The starting design is a 118-residue nanobody (VHH) that sits against the strands and adjoining loops of its target, a DUF3006 domain-containing protein from Alkalibacterium. Nothing was measured in the lab: every structure is computed, and each mutation's effect is judged from the predicted interface.

Target sequence: MYAVLEEIENNLATLVLDTKDTPIIVPVTELPQPYQKGDVFVVEKRDQQWVVVSIDRDEKQKRLNENKSKRERLLKRSRRNESDS

Starting design: QVQLVESGGGLVQPGGSLRLSCAASGFTFSRSHMNWYRQVPGQGLEWVTSILSSGRTFYADSVKGRFTVSRDNPKSTVSLQMNSLKPEDTGVYYCMAILPGPTLEYHWGQGTQVTVSS

Folding the sequences together gives this model.
Amino acid sequence: MYAVLEEIENNLATLVLDTKDTPIIVPVTELPQPYQKGDVFVVEKRDQQWVVVSIDRDEKQKRLNENKSKRERLLKRSRRNESDS
Amino acid sequence: QVQLVESGGGLVQPGGSLRLSCAASGFTFSRSHMNWYRQVPGQGLEWVTSILSSGRTFYADSVKGRFTVSRDNPKSTVSLQMNSLKPEDTGVYYCMAILPGPTLEYHWGQGTQVTVSS
């Protein structure tokens, strides 16, 4: 399951699950280094608590690429629509 | 001594409002993340809402748009404004603090009863 690092406060990290707006709080010492806001992590629920398994830099890059492609398609559509008026 | 004391529970009709308060002492409140949980009859403990030390808020889907969590750091209190209450909101509401440290430190209040009934 994926979660995104959204806040770091007082040596506590807040990860937010992709599928719902649920915070996972862990000490920053449990995060693979290096880490920054926006990083994508694999998390698992073990014995009623969330555990950080790994950082997924490929998934982060995939999401960045998908957003870039979506923006490029929107820009191309705007140029076509402008010529139709 | 870490202490969390909830108050403001009671009996209210469906569609009504109630404001819960949690008074905290014995720790640096401004550095903590604060949470509300509820124990609903016949169900387990359910996360309701959280407010981080920064003031950022999170809500369970079942309460989003109806409940508002807030904190007053000078007074070391967290509040839960509950509007448009439903019978399904009936339960014991607990305040919980997460304190920073090398391991997570959790502290729970004793709870306050909320009953939504005609």
């Amino acid at each position: 399951m994926y979660a995104v690092l959204e806040e770091i406060e007082n040596n506590l990290a807040t990860l937010v699950l992709d599928t719902k707006d649920t915070p996972i709080i862990v000490p920053v010492t449990e995060l693979p280094q290096p880490y920054q806001k926006g990083d994508v992590f694999v998390v698992e629920k073990r014995d009623q608590q969330w555990v950080v398994v790994s950082i997924d830099r490929d998934e982060k890059q995939k999401r960045l690429n998908e957003n870039k492609s979506k923006r490029e398609r929107l820009l191309k559509r705007s140029r076509r629509n402008e010529s139709d008026s | 001594q870490v202490q969390l004391v909830e108050s403001g529970g009671g009996l209210v009709q469906p569609g009504g409002s109630l404001r819960l308060s949690c008074a905290a002492s014995g720790f640096t409140f401004s550095r903590s993340h604060m949470n509300w949980y509820r124990q609903v009859p016949g169900q387990g403990l359910e996360w309701v809402t959280s407010i981080l030390s920064s003031g950022r808020t999170f809500y369970a889907d079942s309460v989003k748009g109806r409940f508002t969590v807030s904190r007053d750091n000078p007074k070391s209190t967290v509040s839960l404004q509950m509007n448009s209450l439903k019978p399904e909101d009936t339960g014991v509401y607990y305040c919980m603090a997460i304190l920073p440290g090398p391991t997570l430190e959790y502290h729970w209040g004793q709870g306050t009863q909320v009953t939504v009934s005609s």

Residues are numbered sequentially along each chain, not by an antibody scheme. On the polar side of the site, the binder's Arg31 in CDR1 and Ser53 and Ser54 in CDR2 make hydrogen bonds around target Glu9 and Asn10, while its Arg56 forms salt bridges with target Glu6 and Glu7. On the more hydrophobic side, binder Phe58 and Trp47 lie around target Pro23, and His33 joins CDR3 in covering target Leu12 and Ile25.

## Phe58→Val and Pro100→Ile

The mutant with Phe58→Val in CDR2 and Pro100→Ile in CDR3 is a much poorer predicted binder than the starting design. Phe58 had rested on target Thr14, Val16, Asp21 and Pro23, and Pro100 on target Asn10 and Leu12. The mutant cannot be placed reliably, so its contacts are unknown. Valine probably covers too little of the ring's surface, but either mutation could be responsible.

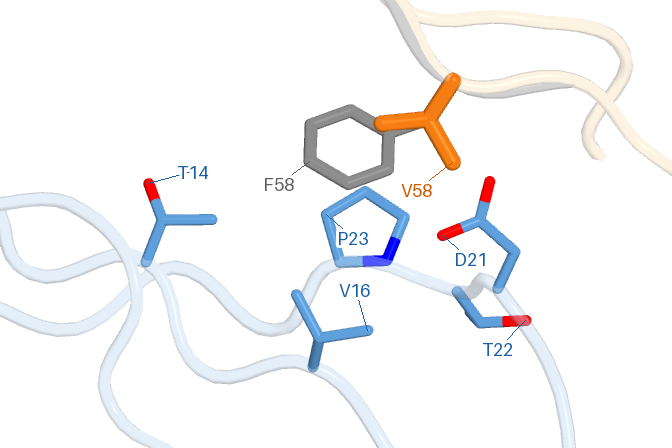
Phe58→Val overlaid on the earlier design's pose, with the old side chain gray, the new one orange, and target Thr14, Val16, Asp21, Thr22 and Pro23 blue. Each close-up shows one of several predicted models, with close polar atoms joined by dashes; a bond that most other predictions lack is treated as absent in the text.

## Pro100→Leu

On its own, Pro100→Leu is predicted to weaken binding greatly. Proline lay against target Asn10 and Leu12, and with leucine no dependable binding arrangement emerges. Because proline restricts the backbone, it may hold this version of CDR3 in a useful shape. The starting design remains the running best.

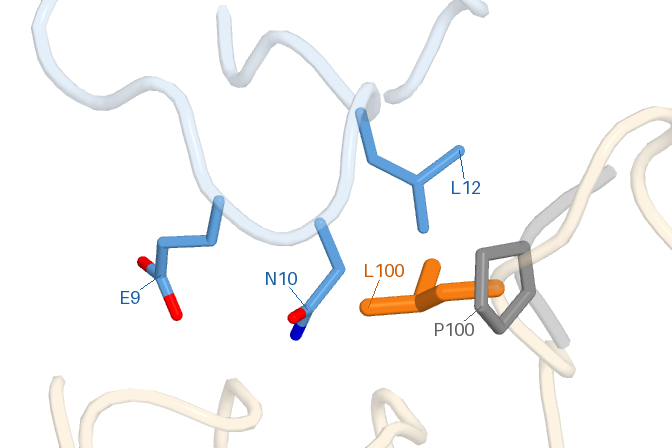
Pro100→Leu overlaid on the earlier design's pose, beside target Glu9, Asn10 and Leu12.

## His33→Phe

His33→Phe, in CDR1, comes out ahead in the prediction and becomes the running best. Both rings touch target Glu9, Leu12 and Ile25, but phenylalanine is less polar and probably suits the two aliphatic side chains better.

Nearby contacts shift too. Binder Ser53 gains a backbone hydrogen bond to target Glu9, Arg56 bonds to the backbone of target Glu6, and Trp47 takes over from Phe58 in touching target Asp21. Binder Leu104 loses contact with target Val26.

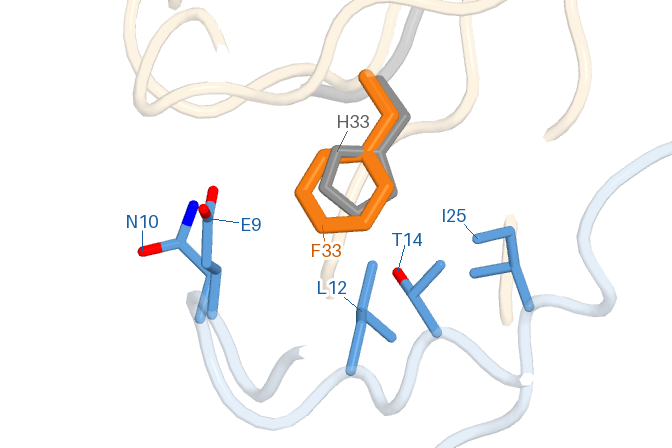
His33→Phe among target Glu9, Asn10, Leu12, Thr14 and Ile25.

## Ser54→Lys and Phe58→Ser

Together, the CDR2 mutations Ser54→Lys and Phe58→Ser are expected to reduce affinity sharply. In the running best, Ser54 hydrogen-bonds to target Glu9 and Phe58 covers target Thr14, Val16 and Pro23; the mutant has no trustworthy placement. Lysine might seem a good partner for glutamate, but it is unlikely to reproduce serine's short-range bond, and serine at 58 gives up a broad nonpolar surface. The two effects cannot be separated.

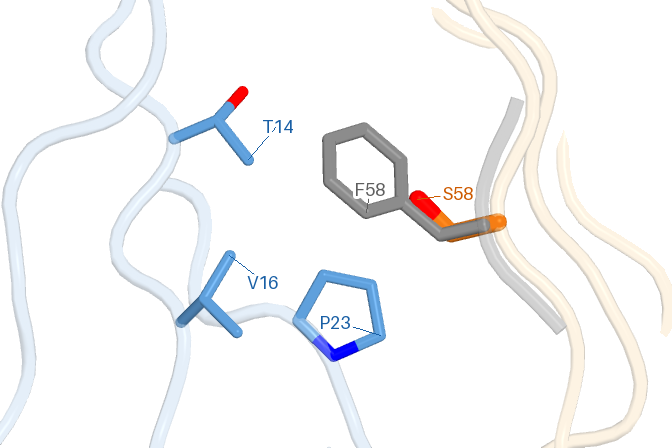
Phe58→Ser with target Thr14, Val16 and Pro23.

## Leu104→Val

Predicted binding is essentially unchanged by Leu104→Val in CDR3, and the mutation is not kept. Leucine touches target Leu12, Ile25 and Pro27 in the running best. Valine keeps Leu12 and Pro27, while elsewhere binder Arg56 settles against target Glu7. A shorter side chain seems acceptable here if it stays hydrophobic.

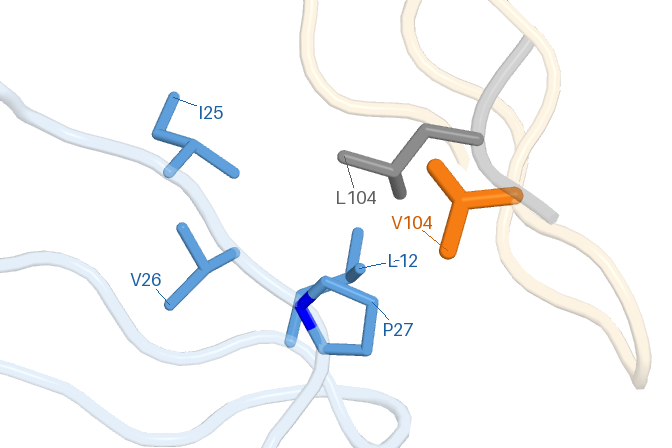
Leu104→Val beside target Leu12, Ile25, Val26 and Pro27.

## Arg31→Ser and Leu104→Ser

With Arg31→Ser and Leu104→Ser, the design comes out far behind in the prediction. Ser31 keeps the backbone hydrogen bond to target Asn10 but loses arginine's additional bond and packing there. Ser104 only grazes the hydrophobic patch that leucine covered, and binder Asp61 now lies near the like-charged target Asp21. Lost packing at both mutated positions is a plausible cause.

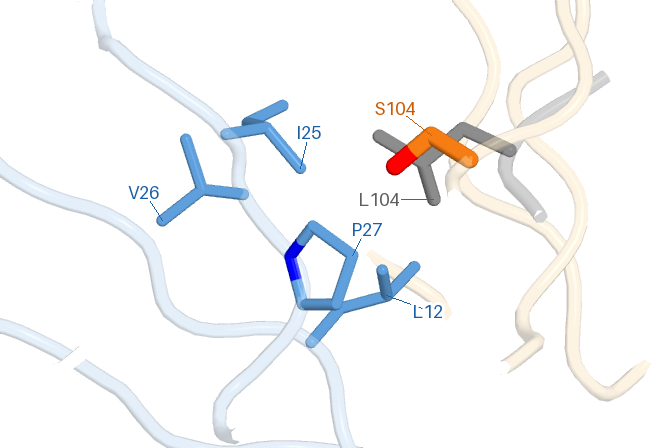
Leu104→Ser with target Leu12, Ile25, Val26 and Pro27.

## Leu104→Gln and Tyr106→Phe

Combining Leu104→Gln and Tyr106→Phe in CDR3 gives a much poorer predicted binder. Gln104 hydrogen-bonds to the backbone of target Ile25 and still touches Pro27, but gives up leucine's packing against Leu12 and Ile25. Binder Tyr106 only brushed target Ile25, and Phe106 makes no consistent contact. The new bond may not repay the lost hydrophobic contact, although a cost from position 106 cannot be excluded.

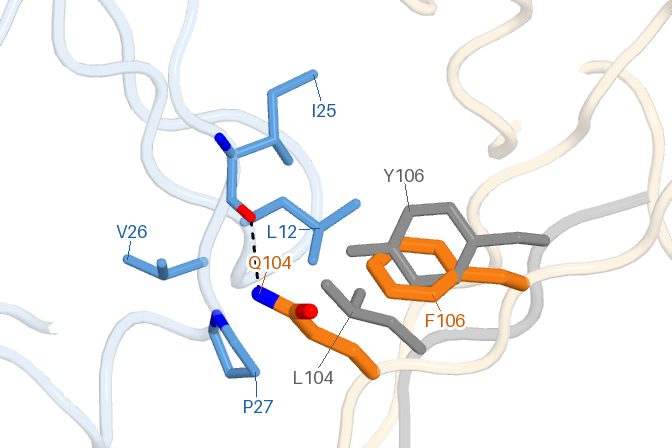
Leu104→Gln and Tyr106→Phe with target Leu12, Ile25, Val26 and Pro27.

## Leu52→Tyr

Leu52→Tyr, in CDR2, is predicted to weaken binding severely. Leucine fits against target Glu7 and Glu9, right beside the binder's hydrogen-bonding serines. The mutant's position on the target is uncertain, but a reasonable inference is that the larger, rigid ring crowds this closely fitted part of the interface.

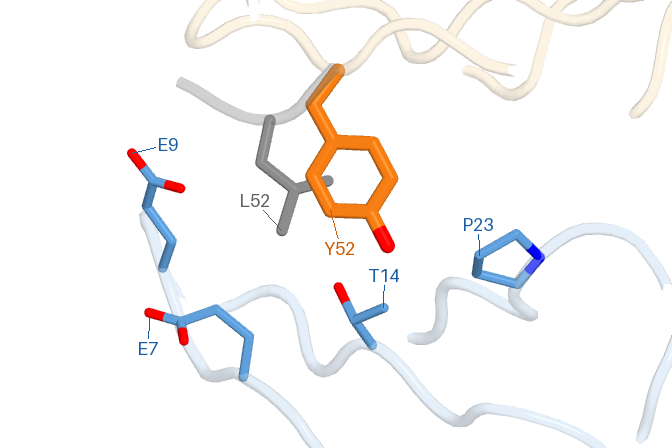
Leu52→Tyr near target Glu7, Glu9, Thr14 and Pro23.

## Arg31→Lys and Arg56→Asp

A large reduction in affinity is expected from Arg31→Lys with Arg56→Asp. Arg31 had bonded to target Asn10, and Arg56 had paired with target Glu6 and Glu7; no convincing complex is modelled for the mutant. Placing a negative charge opposite these glutamates is the likelier problem, though this pair does not isolate it.

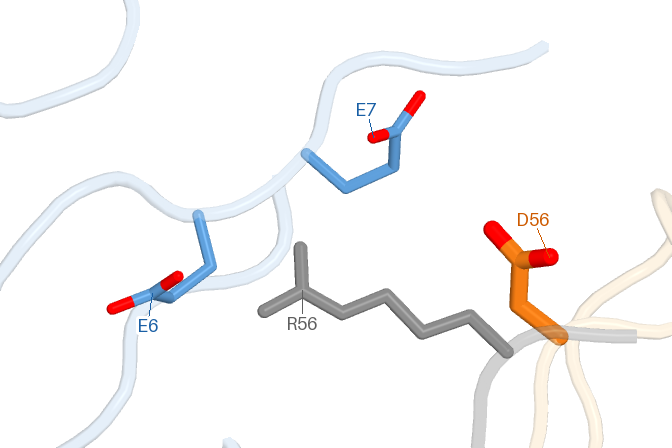
Arg56→Asp with target Glu6 and Glu7.

## Phe58→Tyr and Leu104→Ile

Phe58→Tyr with Leu104→Ile is predicted to strengthen binding, and both join Phe33 in the running best. Tyr58 preserves the ring's contacts with target Thr14, Val16 and Pro23 and adds a hydrogen bond to target Glu6, while binder Arg56 loses its bond to that residue's backbone. Ile104 touches target Leu12 and Pro27 but no longer Ile25. The tyrosine hydroxyl is an attractive explanation, since it adds a polar contact without sacrificing packing, but neither mutation is tested alone.

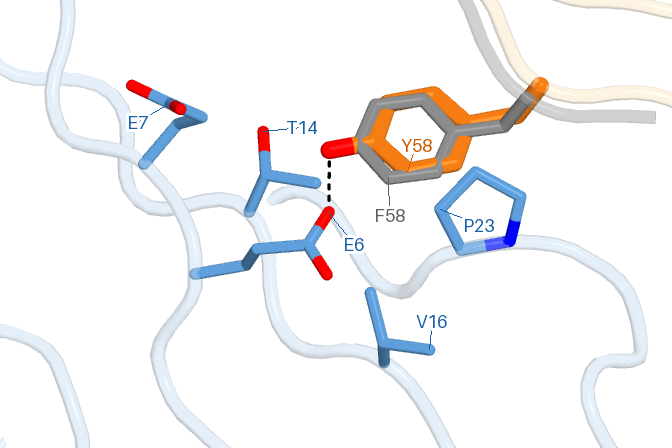
Phe58→Tyr among target Glu6, Glu7, Thr14, Val16 and Pro23.

## Leu52→Pro and Tyr58→Leu

The prediction puts the mutant with Leu52→Pro and Tyr58→Leu far behind the new running best. Leu52 had touched target Glu7 and Glu9, and Tyr58 had spanned target Glu6, Thr14, Val16 and Pro23. There is no reliable placement from which to read new contacts. Proline may distort the CDR2 backbone, and leucine at 58 offers neither a flat ring nor a hydroxyl.

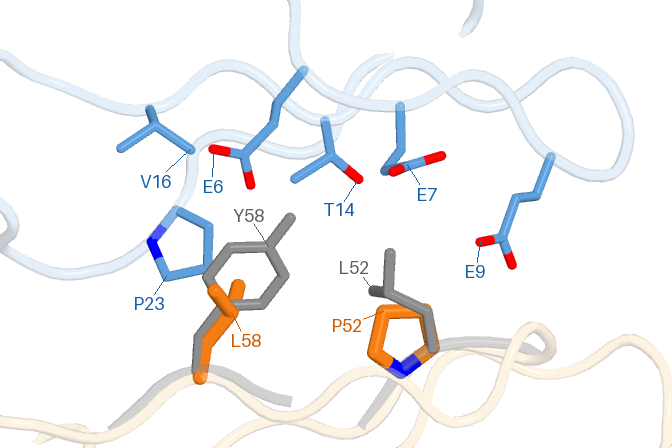
Tyr58→Leu and Leu52→Pro overlaid on the earlier design's pose, with target Glu6, Glu7, Glu9, Thr14, Val16 and Pro23.

## Arg31→Lys

Arg31→Lys alone comes out about level in the prediction, so arginine stays. In the current running best, Arg31 lies against target Asn10 and makes a backbone hydrogen bond to it, and lysine does both as well. This tolerance suggests that Arg56→Asp was the main liability when those two mutations were paired.

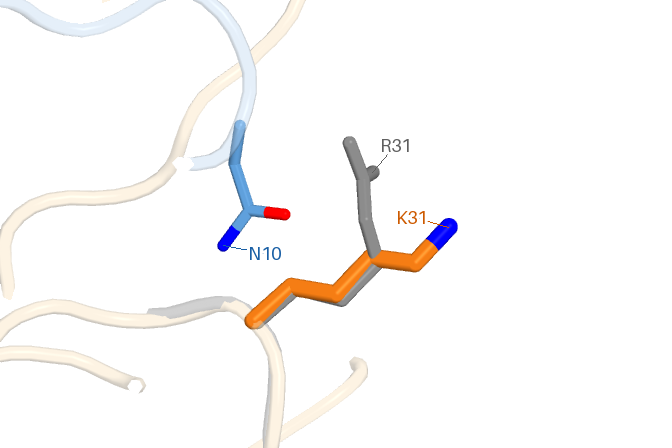
Arg31→Lys beside target Asn10.

## Arg31→Asp and Ser50→Tyr

Arg31→Asp combined with Ser50→Tyr in CDR2 makes a poorer predicted binder. Asp31 retains the backbone bond to target Asn10 but no longer rests against it. Tyr50 reaches target Thr22, Pro23 and Ile25, whereas serine scarcely met Pro23. Added contact thus does not guarantee a gain: the aspartate may be unwelcome near an acidic surface, or the tyrosine may fit awkwardly.

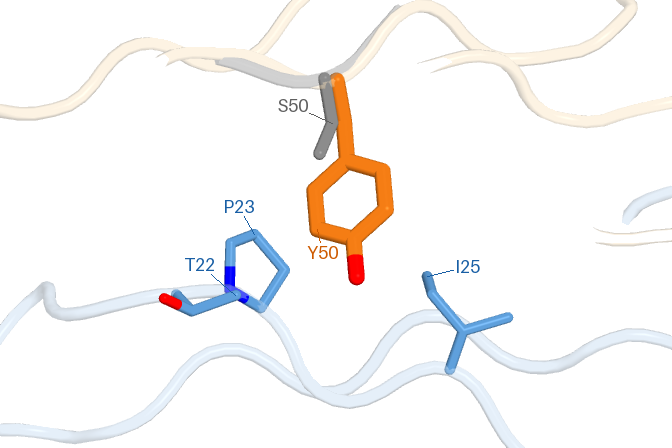
Ser50→Tyr with target Thr22, Pro23 and Ile25.

## Phe33→Leu

Phe33→Leu is expected to reduce affinity. The phenyl ring spans target Glu9, Leu12 and Ile25, while leucine holds only Ile25. Hydrophobicity alone seems insufficient at this position, where the breadth of the ring probably matters too.

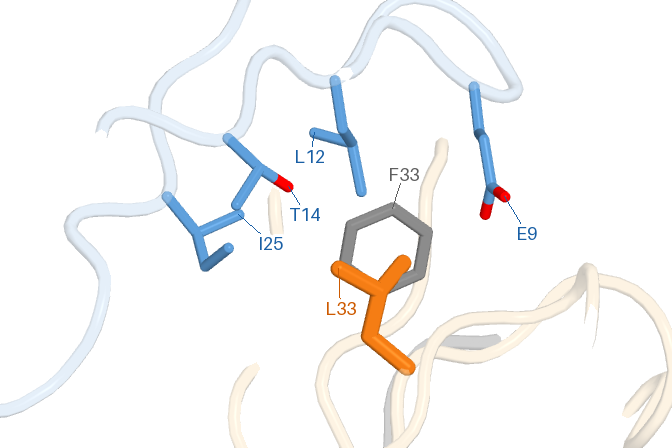
Phe33→Leu among target Glu9, Leu12, Thr14 and Ile25.

## Ile98→Tyr

In CDR3, Ile98→Tyr is predicted to weaken binding. Either side chain lies against target Ile25, and in the mutant binder Ile104 also gains contact with that residue. The contacts do not explain the loss.

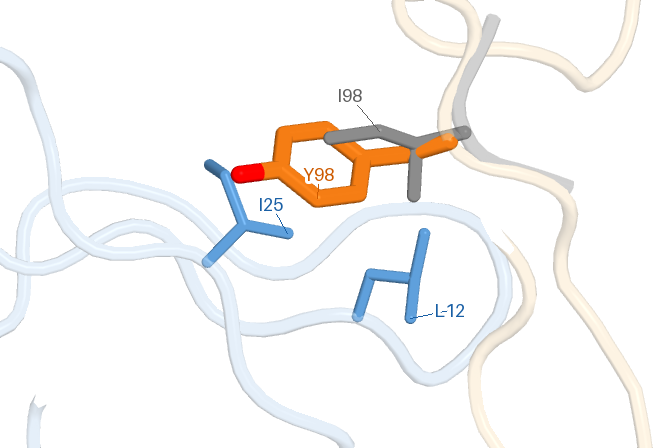
Ile98→Tyr beside target Leu12 and Ile25.

## Phe33→His and Ile104→Val

The mutant carrying Phe33→His and Ile104→Val comes out behind in the prediction. His33 still touches target Glu9, Leu12 and Ile25, and Val104 still touches target Leu12 and Pro27. However, binder Ser53 loses the backbone bond to target Glu9 that arrived with Phe33. Since valine at 104 was tolerated earlier, the return to histidine is the more likely cause.

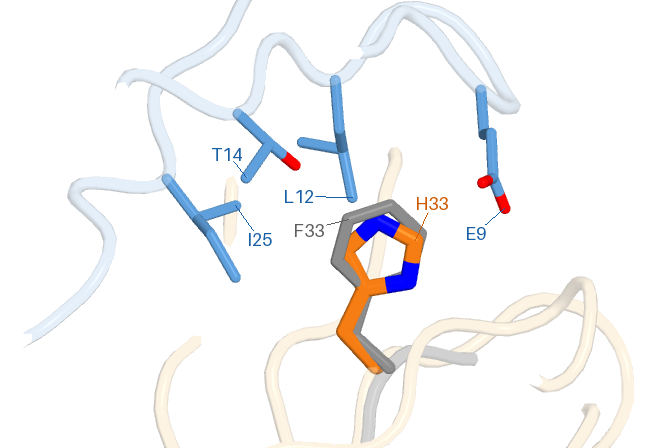
Phe33→His with target Glu9, Leu12, Thr14 and Ile25.

## Ser53→Leu

Ser53→Leu yields a far poorer predicted binder. This CDR2 serine hydrogen-bonds to target Glu9 and Asn10, and without it the nanobody finds no well-defined position. Leucine removes the hydroxyl and adds nonpolar bulk, which probably disrupts a compact polar network.

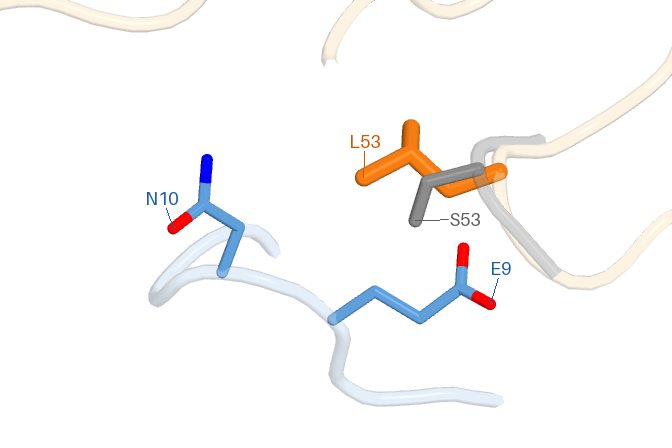
Ser53→Leu beside target Glu9 and Asn10.

## Pro100→Leu and Pro102→Asp

The CDR3 pair Pro100→Leu and Pro102→Asp is expected to enhance affinity, and both are carried forward. Where Pro100 touched target Asn10 and Leu12, Leu100 lies against Asn11, Leu12 and Pro27, and binder Ile104 now reaches target Ile25. Position 102 makes no lasting target contact with either side chain.

Pro100→Leu alone was strongly disfavored in the starting design, so its effect appears to depend on context. Replacing Pro102 may let the loop accommodate leucine, but Phe33, Tyr58 and Ile104 have also arrived since then and could contribute.

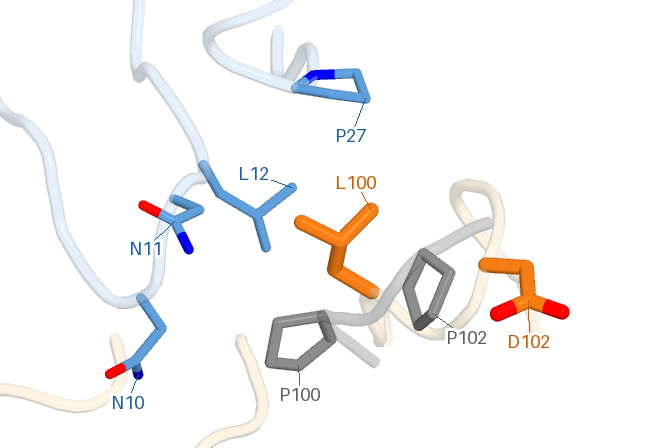
Pro100→Leu and Pro102→Asp with target Asn10, Asn11, Leu12 and Pro27.

## The overall best design

The overall best carries His33→Phe, Phe58→Tyr, Pro100→Leu, Pro102→Asp and Leu104→Ile. It is a far better predicted binder than the starting design, and its interface is modelled with confidence.

Final design: QVQLVESGGGLVQPGGSLRLSCAASGFTFSRSFMNWYRQVPGQGLEWVTSILSSGRTYYADSVKGRFTVSRDNPKSTVSLQMNSLKPEDTGVYYCMAILLGDTIEYHWGQGTQVTVSS

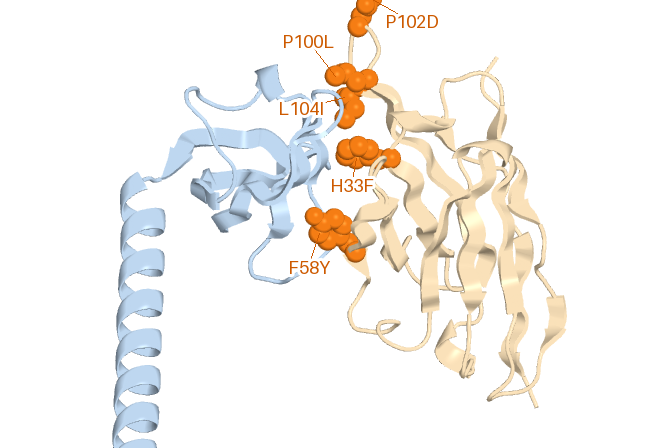
The whole final complex, with the target pale blue, the binder pale orange and the side chains that differ from the start as orange spheres.

## What this target wants from a binder

Along target Glu6, Glu7, Glu9 and Asn10, the predictions favor hydrogen-bond donors and well-placed positive charge. The binder supplies Arg56 for salt bridges, small serines at 53 and 54 for close hydrogen bonds, and Leu52 packed alongside. Either arginine or lysine serves at 31.

Across the middle of the site, they favor aromatic rings at two binder positions: phenylalanine at 33 over target Glu9, Leu12 and Ile25, and tyrosine at 58 over target Thr14, Val16 and Pro23, within reach of Glu6. Framework Trp47 covers the target loop from Asp21 to Pro23, though it is never varied. The target's Leu12, Ile25 and Pro27 patch is best matched by aliphatic side chains at binder positions 98, 100 and 104, with leucine at 100 favored only in the later design that also carries Asp102.

The predictions argue against tyrosine at binder position 52 or 98 and leucine at 33 or 53. On the less direct evidence of paired mutations, they also disfavor acidic residues at 31 or 56, loss of the ring at 58, and polar side chains at 104.